# Changes to a minibinder against ribosomal protein bL21

Our target is the large ribosomal subunit protein bL21 from Hamiltonella defensa subsp. Acyrthosiphon pisum.

Target sequence: MYAVFQSGGKQHRVTEGETVRLEKLSNVTGEKINFNQVLMISDGETIKVGAPLINGGLVQAEVMAHGRADKIKIIKFRRRKHYRKQQGHRQWFTDVKIIGIIS

Starting binder sequence: DPQLERFRRRSAELKRAEREDDPEDVLRMLLSHQQDMSLVLEGLEAQIDAGERGESVSEASLDGLRARHARVAAVAMENKRALLRVARKLARQ

Modelled complex:
């Protein structure tokens, strides 16, 4: 059984028990969240497709952690420290565990 | 109708992608396409409902809205059939 829901302008295909990294949410660690922008639910036998969303569809999750991707320092040229090129964008993220899919 | 032609072109592109691309990528593209068409259909339905209540009524305008709704709905139905095919492939994982 899997669902596709939308968060942060991105689609996420998920199963129960999966941990998924989302764009930062304001919810606190341990908080339970219901995602109602559900595009599709497949239980292996039945497939529901939203028009545009599944009425009554929910993906339930628990906030596991918040974080920020570290700046990626690319030391791709040399081991000498007088040349460093800093690449990467600091992105805040929220990891959530999928605890339920309701159709 | 430029929007209808864009939807039809997108559907043709996704038919090719269904044969050639990763099913997860194809599913994502089909769902986005379905959502776009569904929103247009909802907007047309609201306008048709308003026209049927006598708001800003023009018979040519109301008939035009209904015809456009039918054409977009046909493309959306075809896309949904592709969605079901691809989703069944992924359900076997």
């Amino acid at each position: 059984m899997y669902a596709v829901f939308q968060s942060g302008g991105k689609q996420h295909r998920v199963t129960e028990g999966e941990t998924v990294r989302l764009e930062k949410l304001s919810n606190v660690t341990g908080e339970k969240i219901n995602f109602n922008q559900v595009l599709m639910i497949s239980d292996g036998e039945t497939i529901k497709v939203g028009a545009p969303l599944i009425n009554g569809g929910l993906v339930q999750a628990e906030v596991m952690a918040h974080g920020r991707a570290d700046k990626i320092k690319i030391i791709k040229f040399r081991r000498r420290k007088h040349y460093r090129k800093q690449q990467g964008h600091r992105q805040w993220f929220t990891d959530v565990k999928i605890i339920g899919i309701i159709s | 109708d430029p929007q209808l032609e864009r939807f039809r072109r997108r559907s043709a592109e996704l038919k090719r992608a269904e044969r050639e691309d990763d099913p997860e990528d194809v599913l994502r593209m089909l769902l986005s396409h379905q959502q776009d068409m569904s929103l247009v259909l909802e907007g047309l339905e609201a306008q048709i409902d308003a026209g049927e209540r006598g708001e800003s009524v023009s018979e040519a305008s109301l008939d035009g809205l209904r015809a456009r709704h039918a054409r977009v709905a046909a493309v959306a139905m075809e896309n949904k059939r592709a969605l079901l095919r691809v989703a069944r492939k992924l359900a076997r994982q």

Every structure and outcome here is a computed prediction, and none has been tested by experiment.

Trial 1. R28N/L83W/R88I/A91F: predicted binding deteriorates sharply versus the starting design. At the start, R28 on the binder's second helix lies against target Q11 and makes a backbone hydrogen bond to it. On the third helix, R88 rests on target I47, L83 grazes target V49, and A91 just reaches target Y2 and S42. The variant cannot be placed reliably on the target, so we have no new contacts to compare. Two added aromatic rings may crowd the interface, but we cannot single out any change. The starting design remains the current lead.

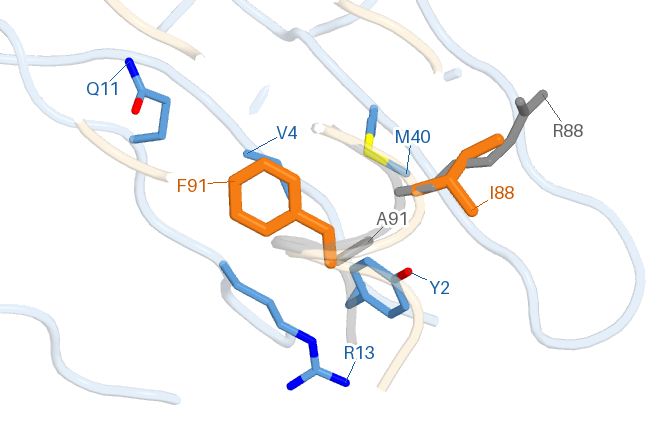
A91F and R88I near target Y2, V4, Q11, R13 and M40, with the old binder laid onto the new pose, old side chains in gray, new ones in orange and target residues in blue. The close-ups each come from a single predicted structure, whose polar contacts are dashed; a bond that most other predictions lack is treated as absent in the text.

Trial 2. Once K80Y is made, the modelled interaction with the target is severely undermined. The lysine, on the third helix, only brushes target V49, whereas the tyrosine packs against it. Elsewhere, though, binder R28 stops packing on target Q11, binder L39 leaves target P52, and binder A87 loses its backbone hydrogen bond to target Y2. Making room for a rigid ring plausibly shifts the binder, so that a local gain costs contacts on both helices. We keep the lysine.

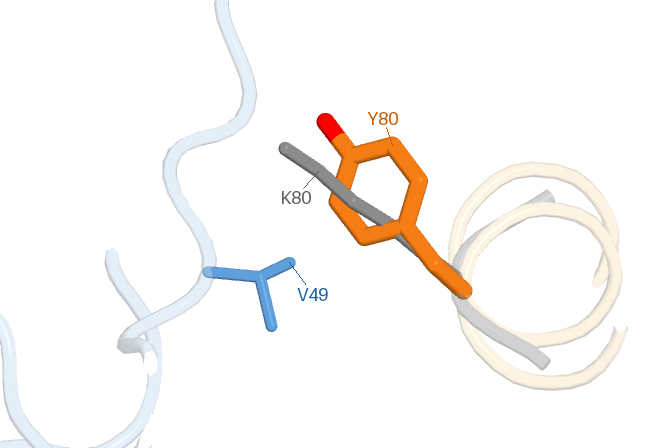
K80Y beside target V49.

Trial 3. Variant S38T, modelled against the target, shows a loss in affinity. The serine, on the second helix, sits against A51 and P52 in a target loop, and threonine keeps only A51. Binder L90 picks up target R13, but binder L31 loses target M40, binder L39 loses target P52, and binder Q35 gives up its hydrogen bond to target Q6. The extra methyl group may fit poorly so close to the loop. The serine stays.

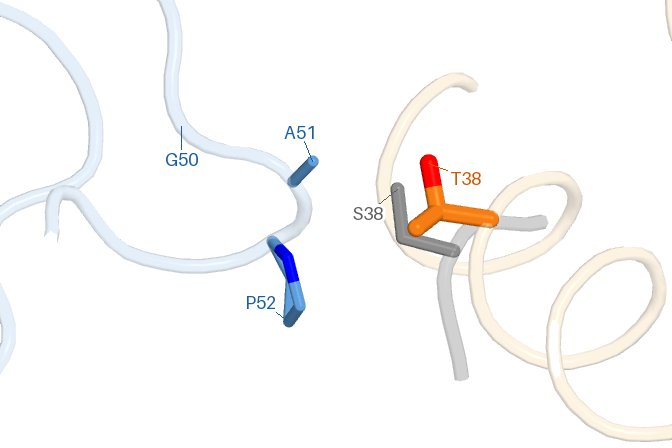
S38T with target G50, A51 and P52.

Trial 4. The A87G variant is expected to bind the target more tightly than the current lead. Removing this methyl group from the third helix gives up packing on target M40 and I47, while the backbone hydrogen bond to target Y2 survives. Binder L39 leaves target P52, but new packing appears between binder Q35 and target L39, binder L83 and target V49, and binder L90 and target R13. Glycine usually destabilizes a helix, yet here it may let the neighbours settle against the target's strands. This variant becomes the current lead.

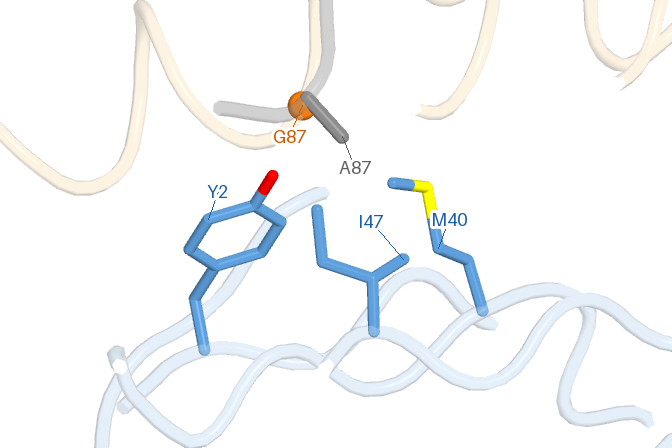
A87G with target Y2, M40 and I47.

Trial 5. Should Q35A be made, recognition of the target is predicted to improve slightly. The glutamine, on the second helix, hydrogen bonds to target Q6 and lies against target L39 and P52. Alanine retains only a glancing contact with P52, so the contacts do not explain the gain. Perhaps holding a long polar side chain in place costs about as much as it returns. We carry Q35A forward with A87G.

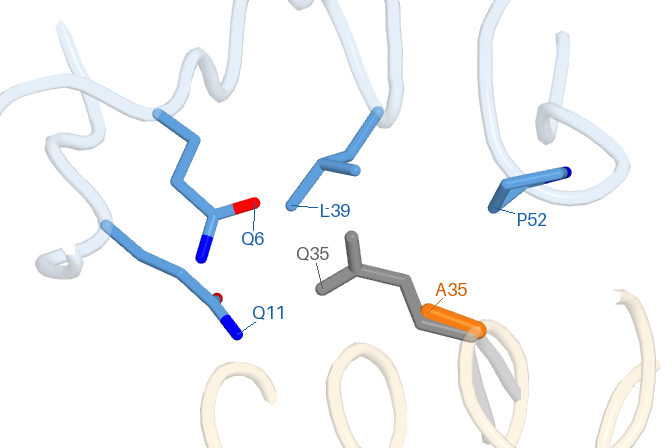
Q35A with target Q6, Q11, L39 and P52.

Trial 6. Computed binding strength for the R28T variant seems level with the current lead. Threonine loses the arginine's packing on target Q11 but keeps the backbone hydrogen bond, which needs no particular side chain. A salt bridge also appears between binder R92 and target E45. These differences may offset each other, or both may be minor. The current lead keeps R28.

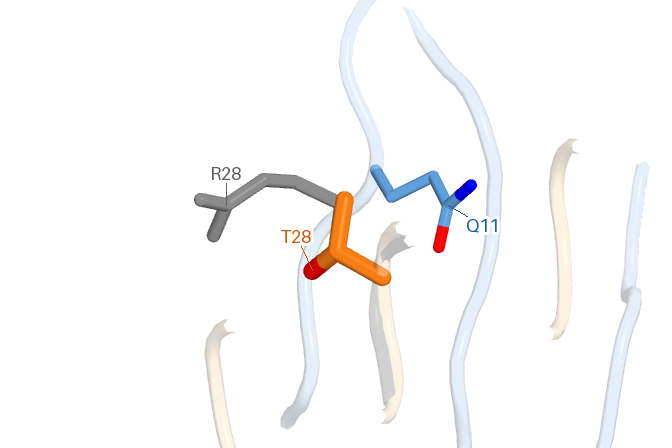
R28T beside target Q11.

Trial 7. E24D/Q34N/A35T/L83I: predicted binding improves over the current lead. On the second helix, D24 keeps the salt bridge to target R13, though without the glutamate's packing. Where Q34 only skims target V49 and G50, the shorter N34 hydrogen bonds to the backbone of G50. T35 rests on target P52, which alanine hardly reaches. On the third helix, I83 holds on to target V49 and adds target M40. Meanwhile, binder L31 loses target Q11. A closer fit to both the loop and the hydrophobic strand surface is a reasonable explanation, but no single change can take the credit. All four enter the current lead.

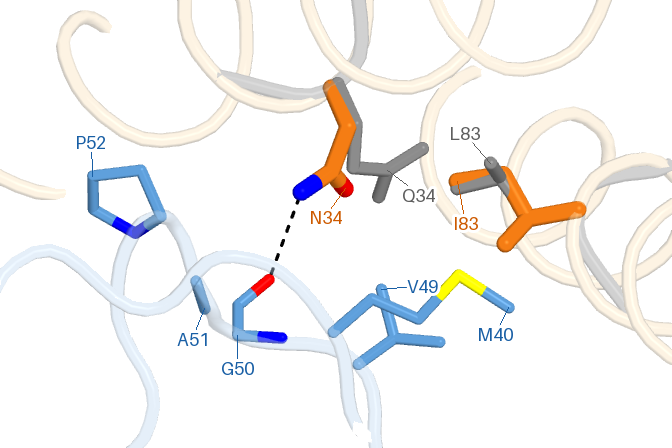
L83I and Q34N with target M40, V49, G50, A51 and P52.

Trial 8. Once L31Y/S32L/N34L/R88V is made, the predicted interaction is greatly weakened. In the current lead, L31 nestles among target V4, L39 and M40, S32 hydrogen bonds to target Q11, N34 bonds to the backbone of target G50, and R88 lightly touches target I47. No trustworthy arrangement emerges for the variant. Leucine side chains cannot make those hydrogen bonds, and tyrosine may be too large and polar for the hydrophobic patch, but we cannot separate these possibilities. None of the changes is kept.

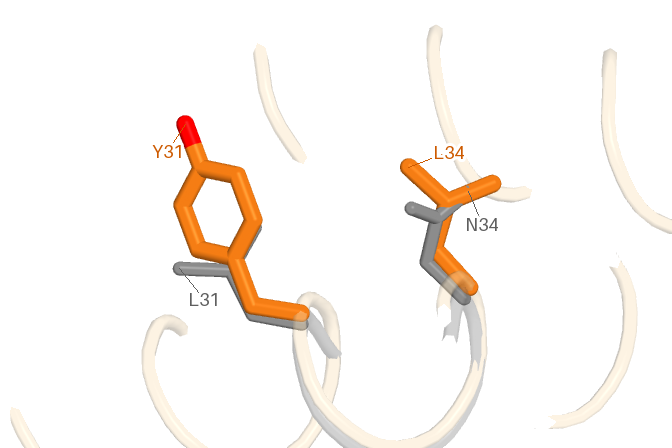
L31Y and N34L, with the old binder laid onto the new pose and no target residue near enough to draw.

Trial 9. Variant L27M gives a loss in computed affinity. Both side chains reach from the second helix to target M40. With methionine, however, binder I83 loses its own contact with M40, while binder L31 regains target Q11. The longer, more flexible side chain may fill this space less well than leucine and disturb the packing nearby. We stay with L27.

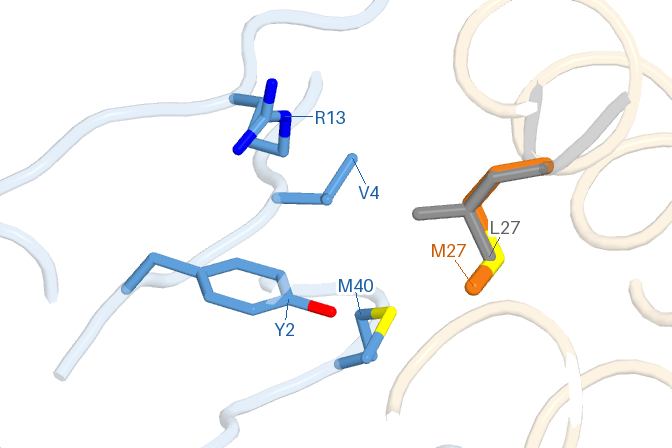
L27M with target Y2, V4, R13 and M40.

Trial 10. The S32E/S38A/K80R/I83L variant is expected to bind about as well as the current lead. E32 loses the serine's hydrogen bond and only grazes target Q11. A38 fits against target A51 and P52 just as serine does. K80, which in the current lead packs against target V49, gives way to an arginine that merely skims V49 and I47. L83 keeps target V49 but loses M40, and binder L31 regains target Q11. Position 38 thus seems to need smallness more than a hydroxyl group, although gains and losses could be cancelling within this set. The current lead is unchanged.

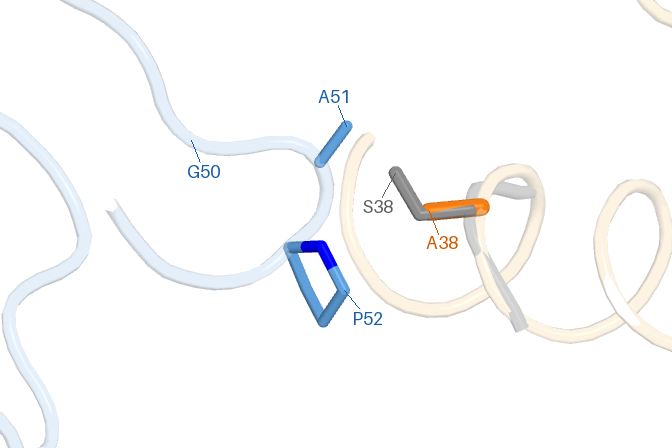
S38A with target G50, A51 and P52.

Trial 11. Should R28T be made on the current lead, which now includes the changes from trial 7, modelled recognition will continue essentially unaltered. This time threonine keeps both the backbone hydrogen bond and the packing with target Q11. A neutral result in two backgrounds suggests that the arginine's length and charge contribute little. R28 stays in place.

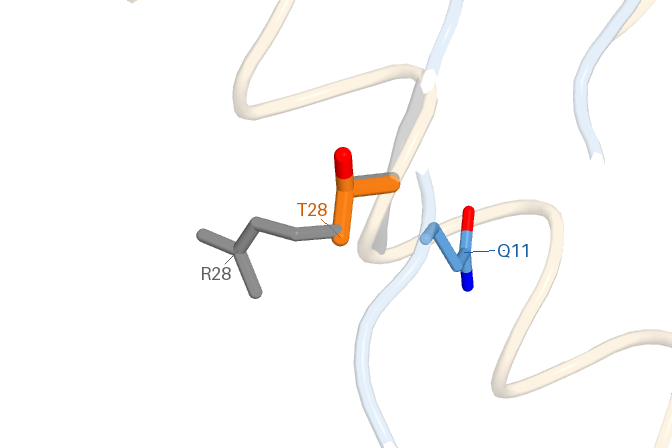
R28T with target Q11.

Trial 12. Predicted binding strength for the G87I variant seems lower than for the current lead. Isoleucine reaches target M40 and I47, but the backbone hydrogen bond to target Y2 disappears. Binder L31 also loses target L39, binder I83 loses target M40, and binder L90 loses target R13, while binder L39 returns to target P52. The side chain may be making its own contacts at its neighbours' expense. We keep the glycine.

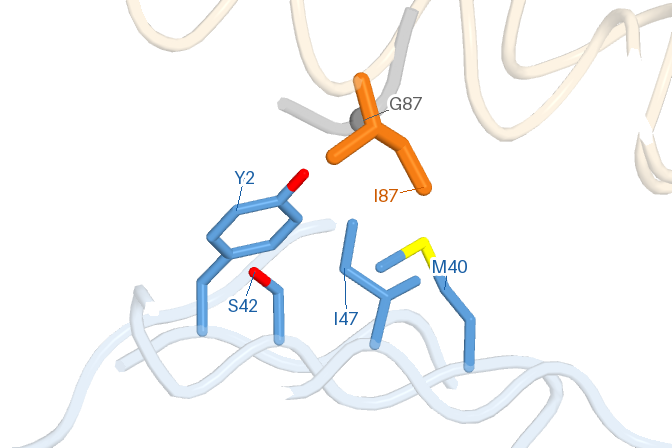
G87I with target Y2, M40, S42 and I47.

Trial 13. G87V: predicted binding holds roughly steady versus the current lead. Valine also trades the hydrogen bond to target Y2 for packing on target M40 and I47, with the same gains and losses elsewhere as isoleucine. The contacts therefore do not explain why the two fare differently. Valine may be easier to accommodate, but size cannot be the whole story, since the still smaller alanine trails glycine in the earlier background of trial 4. G87 remains.

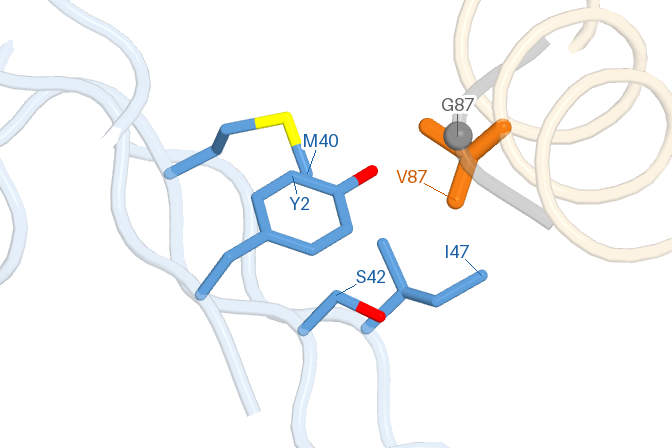
G87V with target Y2, M40, S42 and I47.

Trial 14. Once D24N is made, the computed interaction is preserved much as in the current lead. The aspartate's salt bridge to target R13 becomes a hydrogen bond from a neutral side chain of similar shape. This suggests that a polar partner is enough for that arginine, even without a negative charge. The change is not carried forward.

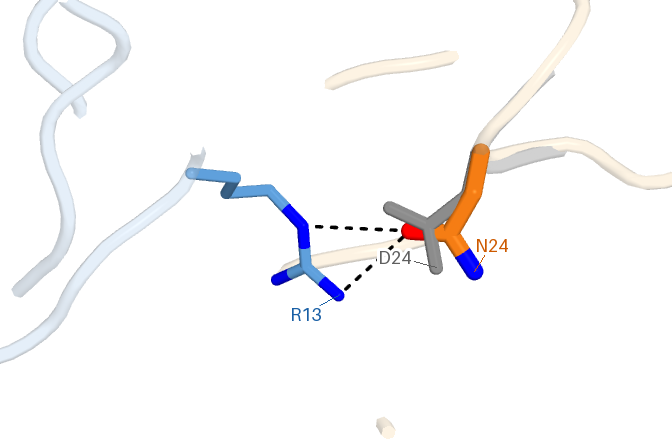
D24N beside target R13.

The best design overall is the one from trial 7. It differs from the start by E24D/Q34N/Q35T/L83I/A87G, is predicted to bind far better, and has a confidently modelled interface.

Final binder sequence: DPQLERFRRRSAELKRAEREDDPDDVLRMLLSHNTDMSLVLEGLEAQIDAGERGESVSEASLDGLRARHARVAAVAMENKRAILRVGRKLARQ

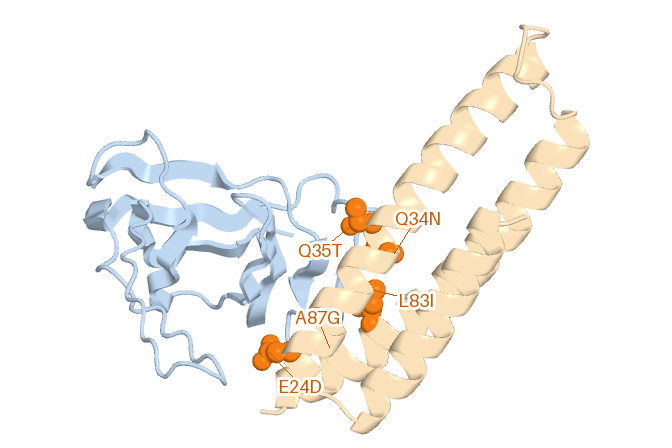
The whole final complex, with the target in pale blue, the binder in pale orange and the side chains that differ from the start as orange spheres.

So what does this target want from a binder? The predictions favor aliphatic side chains on two helices, covering the hydrophobic face of its strands. Binder L27, L31 and I83 converge on target M40, with L31 also reaching target V4 and L39. Binder K80 and I83 cover target V49, and binder L84 covers target I47. At binder position 87 they favor glycine, whose backbone bonds to target Y2, although valine does about as well.

Around that core, they favor a hydrogen bond acceptor at binder position 24 for target R13, which binder L90 also packs against. Binder positions 28 and 32 meet target Q11 and appear more forgiving. Facing the target loop from G50 to P52, they favor short side chains: N34 for the backbone hydrogen bond, T35 against the proline, and serine or perhaps alanine at 38.

The single changes to avoid in the binder are tyrosine at 80 above all, then threonine at 38, methionine at 27 and isoleucine at 87. Both combinations that introduce aromatic rings also fare very poorly, though the rings are not isolated as the cause. On the whole, the predictions favor compact side chains that leave their neighbours' contacts intact.